Minibinder against an Alteromonadales SAM-dependent methyltransferase: what each mutation did at the interface

The target is a SAM-dependent methyltransferase from Alteromonadales, and the sequence here may be only one domain of it. Enzymes of this family transfer methyl groups from S-adenosylmethionine.

Target sequence: MTASALLQQYSTLFQPSGKPVLDLACGAGHNGLYLHQQQIPTIFADQNQTALTSIAAVSGVSTEQCWQVDFEHGEQQLPANHYQGIVVFRYLHRPLIDAIKQAVCSGGIVIYETFTVENRQFGRPNRDAFLLQLGELKAMFSDWECLHYFEGIERNPNRAIAQIVCKKP

The starting design was a 75-residue helical minibinder.

Starting binder: MTAREEILEAFAKNPALFKQFVKRAERYLDELKKNPENLQFVAELQDEARNIPDDLEGIPTDEEVDAVFRRLLSQ

No experiment stands behind any of this: the structures and the effects on binding are all model predictions.

In the starting pose, the binder's second and third helices and the loop after them faced the target. Leu29, Leu39 and Val42 of the binder lay against a target helix around Thr50, Thr53 and Ser54. Binder Glu44 hydrogen-bonded to target His30. Binder Asp47 formed a salt bridge with target Arg90, and binder Arg50 formed one with target Asp46. At the edge, binder Pro15 touched target Arg124, Asn51 touched Pro125, Pro53 met Arg127 and Phe130, and Asp55 paired with Arg127. Each round below was compared with the reference, meaning the best design up to that point.

Round 1. Glu26Asp, on the binder's second helix, was predicted to stabilize the complex, so it became the reference. Glu26 had made only slight contact with target Gln49 and Thr50. Asp26 hydrogen-bonded to the backbone of both residues and to the side chain of Thr50, and also rested against Gln49. Binder Gln46 gained a hydrogen bond to the backbone of Ala51, while binder Arg50 lost its salt bridge with Asp46. The charge was the same before and after, so the shorter side chain probably suited this polar spot better.

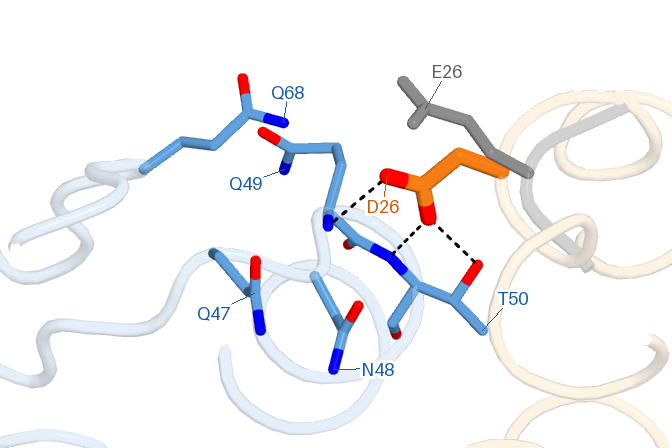
Close-up of Glu26Asp, with the old side chain in gray, the new one in orange and target residues including Gln49 and Thr50 in blue. Dashes in these pictures mark polar contacts in a single prediction; a bond that most other predictions lack is treated as absent in the text.

Round 2. Ala25Val, one position earlier on the same helix, was predicted to strongly destabilize the complex, and the reference stayed as it was. Ala25 had only grazed target Thr50. With Val25 the model gave no placement reliable enough to read contacts from, so the cause can't be seen directly. Valine is bulkier than alanine, and a lack of room is a reasonable guess.

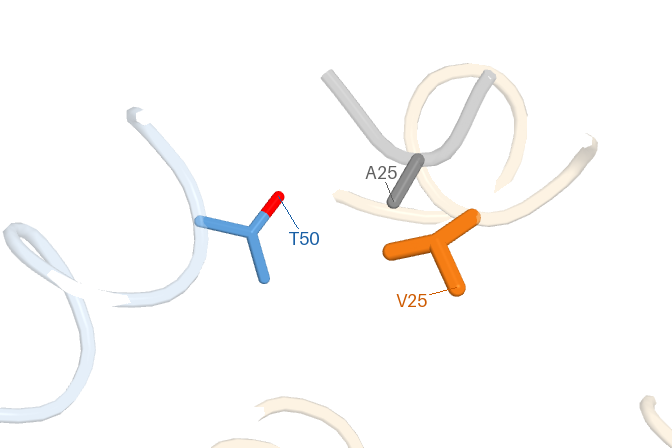
Close-up of Ala25Val, with target Thr50 drawn.

Round 3. Ala25Val/Ala43Gly combined the previous mutation with one on the third helix, and this pair too was predicted to strongly destabilize the complex. It was not carried forward. Ala43 had rested against target Ala51, and glycine has no side chain to do the same. Again the variant had no trustworthy pose. Since Ala25Val alone had already been strongly unfavorable, this round says little about Ala43Gly by itself.

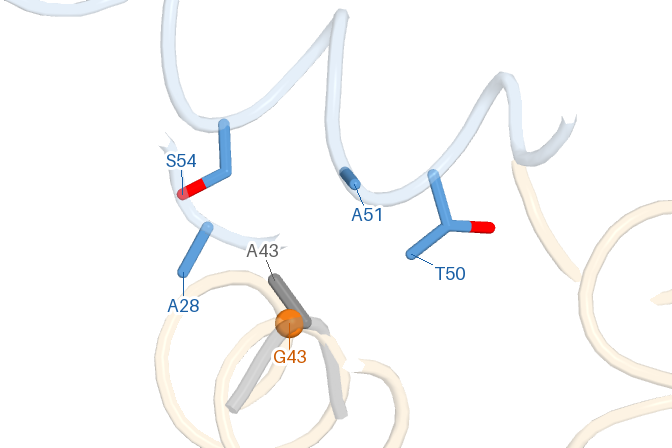
Close-up of Ala43Gly laid onto the earlier design's pose, with target residues including Ala51 and Thr50 drawn.

Round 4. Pro15Glu, on the second helix, was predicted to stabilize the complex and was carried into the reference. Pro15 had only lain against target Arg124. Glu15 kept that contact and added a salt bridge, a natural match between opposite charges and the likeliest source of the gain. There were shifts elsewhere as well: binder Asp47 reached target Met1 and hydrogen-bonded to the backbone of Ala28, Gln46 touched Thr50, and Ala43 lost its contact with Ala51.

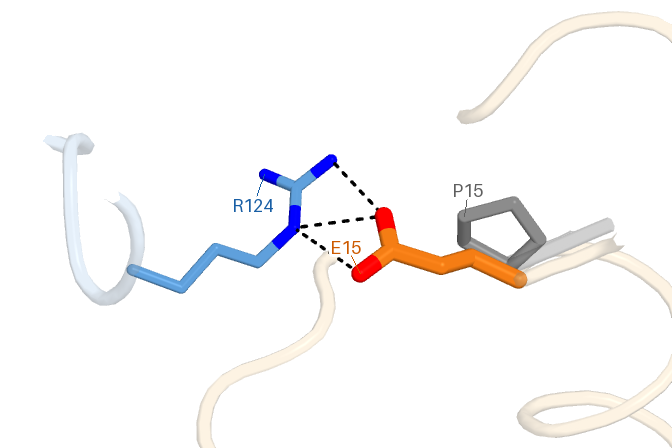
Close-up of Pro15Glu, with target Arg124 drawn.

Round 5. Gln46Leu/Glu48Ala, both on the third helix, was predicted to leave the stability of the complex about unchanged, so the reference stood. Gln46 had touched target Asn48 and Thr50 and hydrogen-bonded to the backbone of Ala51. Leu46 touched all three residues but could not make that hydrogen bond. Glu48 had been marginal, near Met1 and Arg90, and Ala48 was no more involved. Binder Arg50 regained its salt bridge with Asp46, while Asp47 lost contact with Met1 and Gly27. Gains and losses may simply have offset each other.

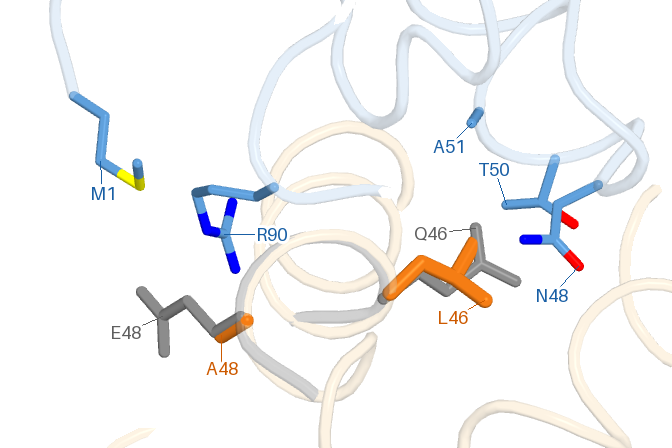
Close-up of Gln46Leu and Glu48Ala, with target residues including Asn48, Thr50, Ala51 and Arg90 drawn.

Round 6. Ile52Tyr/Pro53Trp, in the loop after the third helix, was predicted to strongly destabilize the complex and was dropped. Ile52 had hardly met target Arg124, whereas Tyr52 lay against it. Pro53 had touched Arg124 and Arg127, but Trp53 found no lasting partner on the target. Binder Asp47 also lost Met1, and Arg50 lost its hydrogen bond to the backbone of Arg90. The large Trp53 may have fitted poorly, though the two mutations can't be separated.

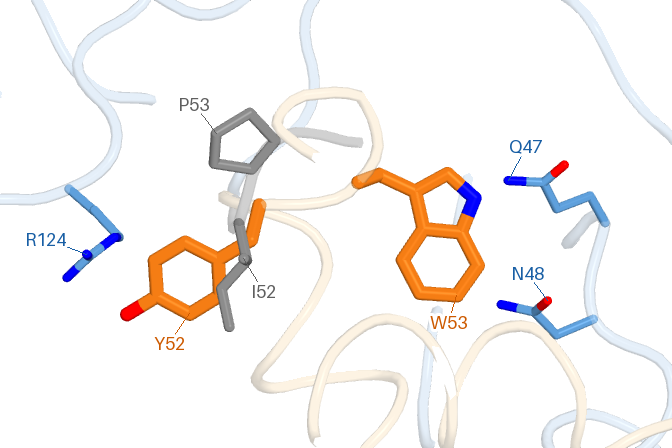
Close-up of Pro53Trp and Ile52Tyr, with the old binder laid onto the new pose and target residues including Arg124 drawn.

Round 7. Ala25Leu/Asp47Pro, one mutation on each of the two helices, was predicted to strongly destabilize the complex, leaving the reference in place. Asp47 had been busy: it had a salt bridge with target Arg90, a backbone hydrogen bond to the same residue, a side-chain hydrogen bond to the backbone of Ala28, and contact with Met1, Gly27 and Ala28. Proline has no charge to offer Arg90. Neither new residue had a dependable pose, and the larger Leu25 may have done harm too, so the blame can't be divided.

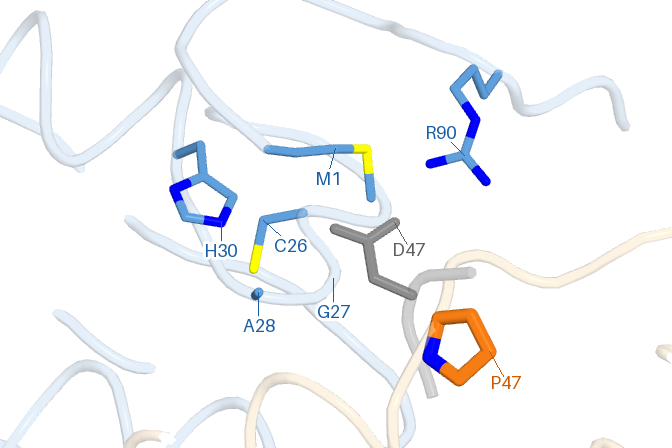
Close-up of Asp47Pro laid onto the earlier design's pose, with target residues including Met1, Ala28 and Arg90 drawn.

Round 8. Gln40Arg/Asn51Phe, on the third helix and in the loop just after it, was predicted to stabilize the complex, and both mutations joined the reference. Asn51 had touched only target Pro125. Phe51 lay against Arg90, Phe115, Pro125 and Phe130. Gln40 gave up a hydrogen bond to Ser54, and Arg40 merely brushed His30 and Ser54. A few contacts made by binder Glu15, Lys33 and Gln46 also went. The contacts point to the aromatic Phe51 as the helpful change, but neither mutation was tested alone.

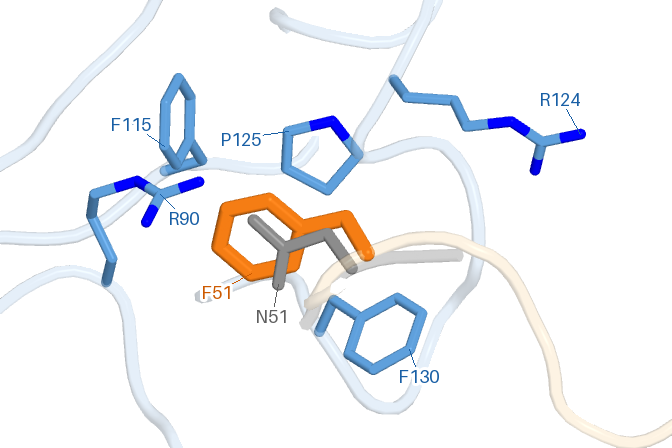
Close-up of Asn51Phe, with target residues including Arg90, Phe115, Pro125 and Phe130 drawn.

Round 9. Leu29His/Glu44Asp, on the second and third helices, was predicted to strongly destabilize the complex, and the reference was kept. His29 touched the same target residues as Leu29, Gln49 and Thr53. Asp44 kept the hydrogen bond to His30 but lost the closer packing Glu44 had there. Binder Asp26 lost its hydrogen bond to the backbone of Gln49, and Arg50 no longer lay against Arg90. Replacing greasy leucine with more polar histidine may have cost something, but these contacts don't fully explain so large a drop.

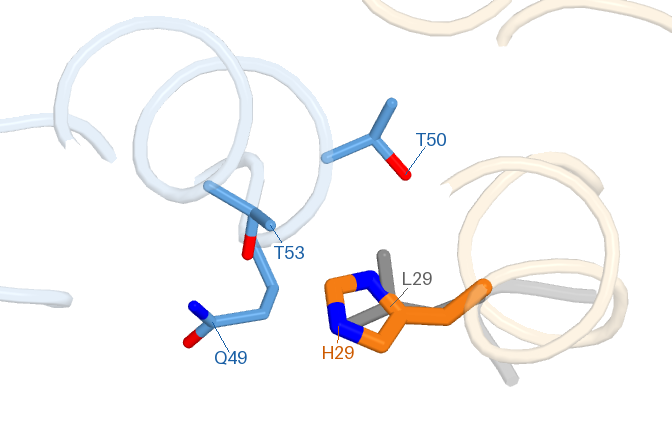
Close-up of Leu29His, with target Gln49, Thr50 and Thr53 drawn.

Round 10. Arg50Leu/Phe51Met, at the end of the third helix and the start of the loop, was predicted to strongly destabilize the complex and was rejected. Arg50 had hydrogen-bonded to the backbone of target Ala25, Phe89 and Arg90 and formed a salt bridge with Asp46, despite lying near the like-charged Arg90. Leu50 could do none of that and only skimmed Arg90 and Phe130. Met51 kept Arg90, Phe115 and Pro125 but lost Phe130. The lost polar network is the more conspicuous change, although the pair was tested together.

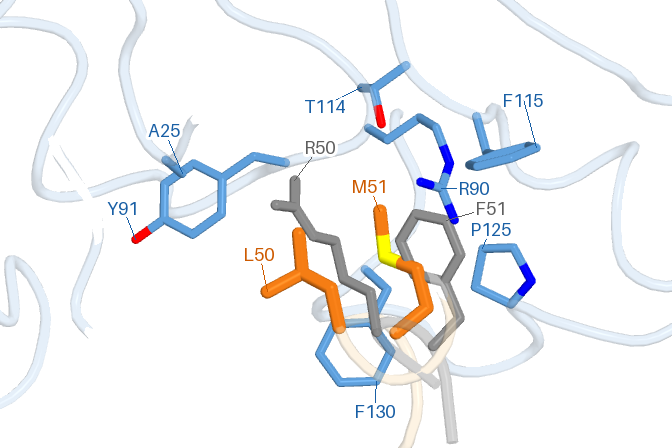
Close-up of Phe51Met and Arg50Leu, with target residues including Ala25, Arg90, Phe115 and Phe130 drawn.

Round 11. Asp26Glu/Pro53Asp, which restored the original residue at 26 and altered the loop, was predicted to destabilize the complex, so it was not adopted. Asp26 had held target Gln49 and Thr50 through hydrogen bonds, and Glu26 fell back to slight contact. Asp53 formed a salt bridge with Arg127, but binder Asp55 lost its own with that residue. One acid seems to have replaced another there, with no clear gain to cover the loss at 26.

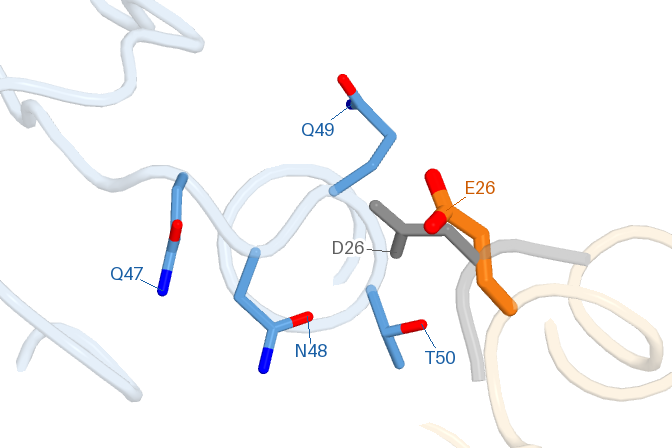
Close-up of Asp26Glu, with target Gln47, Asn48, Gln49 and Thr50 drawn.

Round 12. Lys33Gly, near the end of the second helix, was predicted to strongly destabilize the complex, and the reference did not change. Lys33 had hardly touched target Thr53, and Gly33 had no steady contact at all, so the direct loss was small. Further along the helix, Asp26 lost its packing and backbone hydrogen bond at Gln49, and Leu29 lost Gln49 too. The contacts alone don't account for the size of the effect; glycine's tendency to loosen a helix may have contributed.

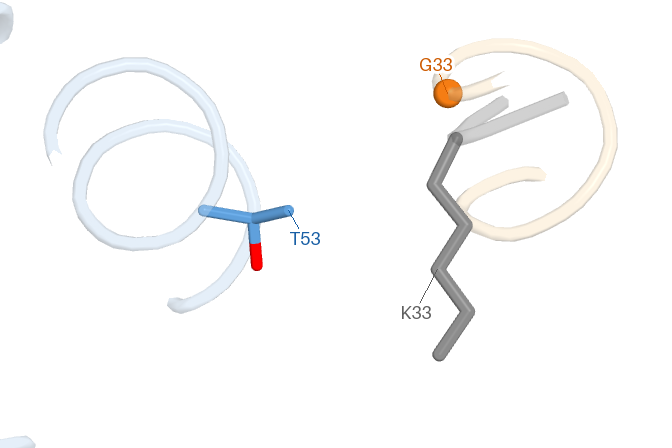
Close-up of Lys33Gly, with target Thr53 drawn.

Round 13. Arg50Trp, on the third helix, was predicted to strongly destabilize the complex and went no further. This was a test of position 50 alone. The arginine's salt bridge with target Asp46 and its hydrogen bonds to the backbone of Ala25, Phe89 and Arg90 were at stake. Trp50 had no pose worth trusting, but a bulky, uncharged side chain cannot replace the salt bridge, which probably matters here.

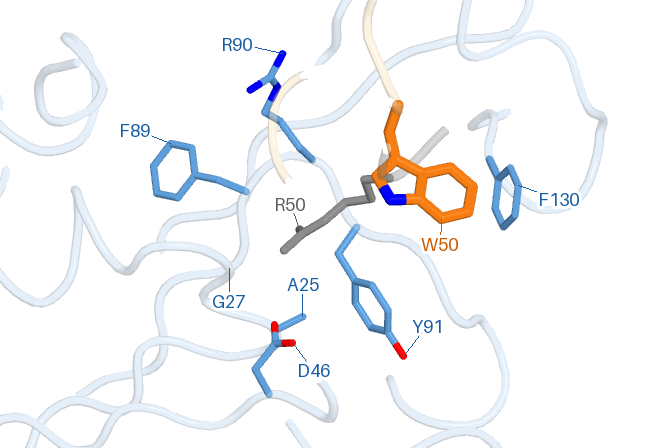
Close-up of Arg50Trp, with target residues including Ala25, Asp46, Phe89 and Arg90 drawn.

Round 14. Ala25Pro, on the second helix, was predicted to strongly destabilize the complex, and Ala25 stayed. Pro25 still touched target Thr50, just as alanine had. The damage showed next door, where Asp26 lost its hydrogen bonds to the backbone of Gln49 and Thr50. New contacts from binder Lys33, Arg40 and Gln46 did not make up for it. Proline fits badly within a helix, which may have disturbed its neighbor.

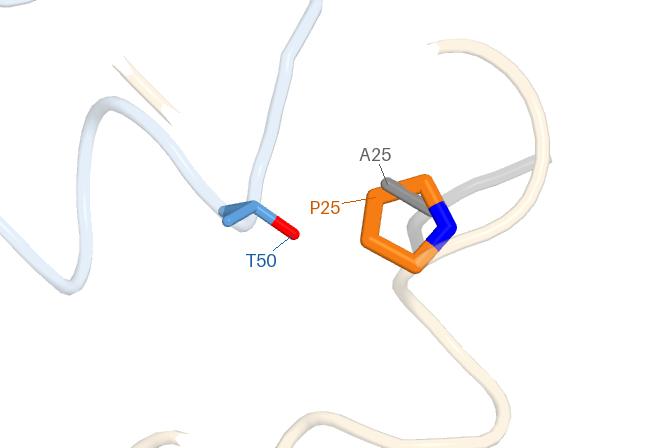
Close-up of Ala25Pro, with target Thr50 drawn.

Round 15. Asp55Leu, in the loop, was predicted to destabilize the complex, so the reference held. Asp55 had formed a salt bridge with target Arg127, and Leu55 found no steady partner. Binder Pro53 lost Arg124 and Arg50 lost its packing against Arg90, while Ala43 gained Ala28. Losing the negative charge opposite Arg127 is the simplest explanation.

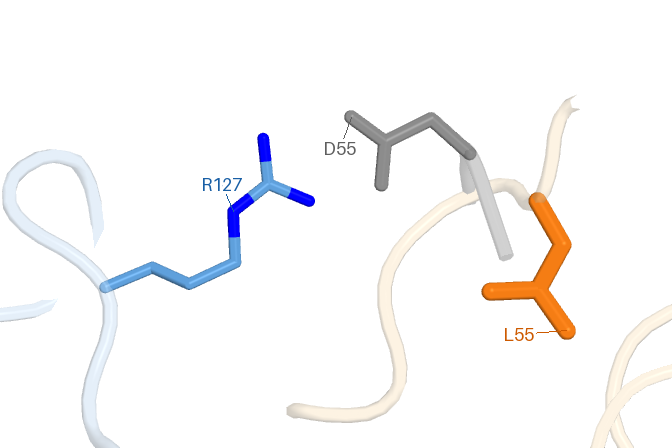
Close-up of Asp55Leu, with target Arg127 drawn.

The best design overall was therefore the reference from round 8, carrying Pro15Glu, Glu26Asp, Gln40Arg and Asn51Phe. It was predicted to strongly stabilize the complex relative to the start.

Final binder: MTAREEILEAFAKNEALFKQFVKRADRYLDELKKNPENLRFVAELQDEARFIPDDLEGIPTDEEVDAVFRRLLSQ

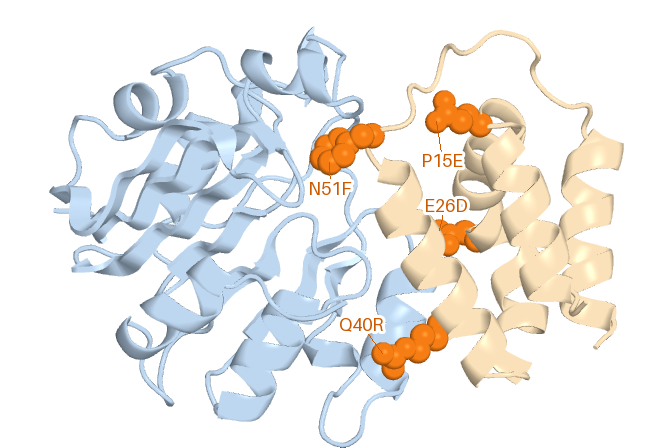
The whole final complex, with the target in pale blue, the binder in pale orange and the side chains that differ from the start as orange spheres.

So what does this target want from a binder? The predictions favor acids where it shows arginines: Glu15 facing Arg124 and Asp55 facing Arg127. Asp47, near Arg90 and Ala28, looks worth keeping, though it was only tested alongside a change at 25. At position 26 they favor a short acid, aspartate, to hydrogen-bond with Gln49 and Thr50. Position 25 is best left as alanine, since valine and proline each did badly alone and leucine did badly in a pair. Position 50 wants arginine, which serves Asp46 and the nearby backbone; tryptophan failed alone and leucine failed in a pair. At position 51 an aromatic such as phenylalanine looks suited to the patch formed by Arg90, Phe115, Pro125 and Phe130, with the caveat that it was always changed with a partner. Leu29 and Glu44 seem safer left alone, although they were only altered together. Avoid glycine at 33, even though the lysine there touches little, and be wary of a bulky tryptophan at 53. Position 46 looks more tolerant: leucine in place of glutamine, paired with Glu48Ala, made little predicted difference.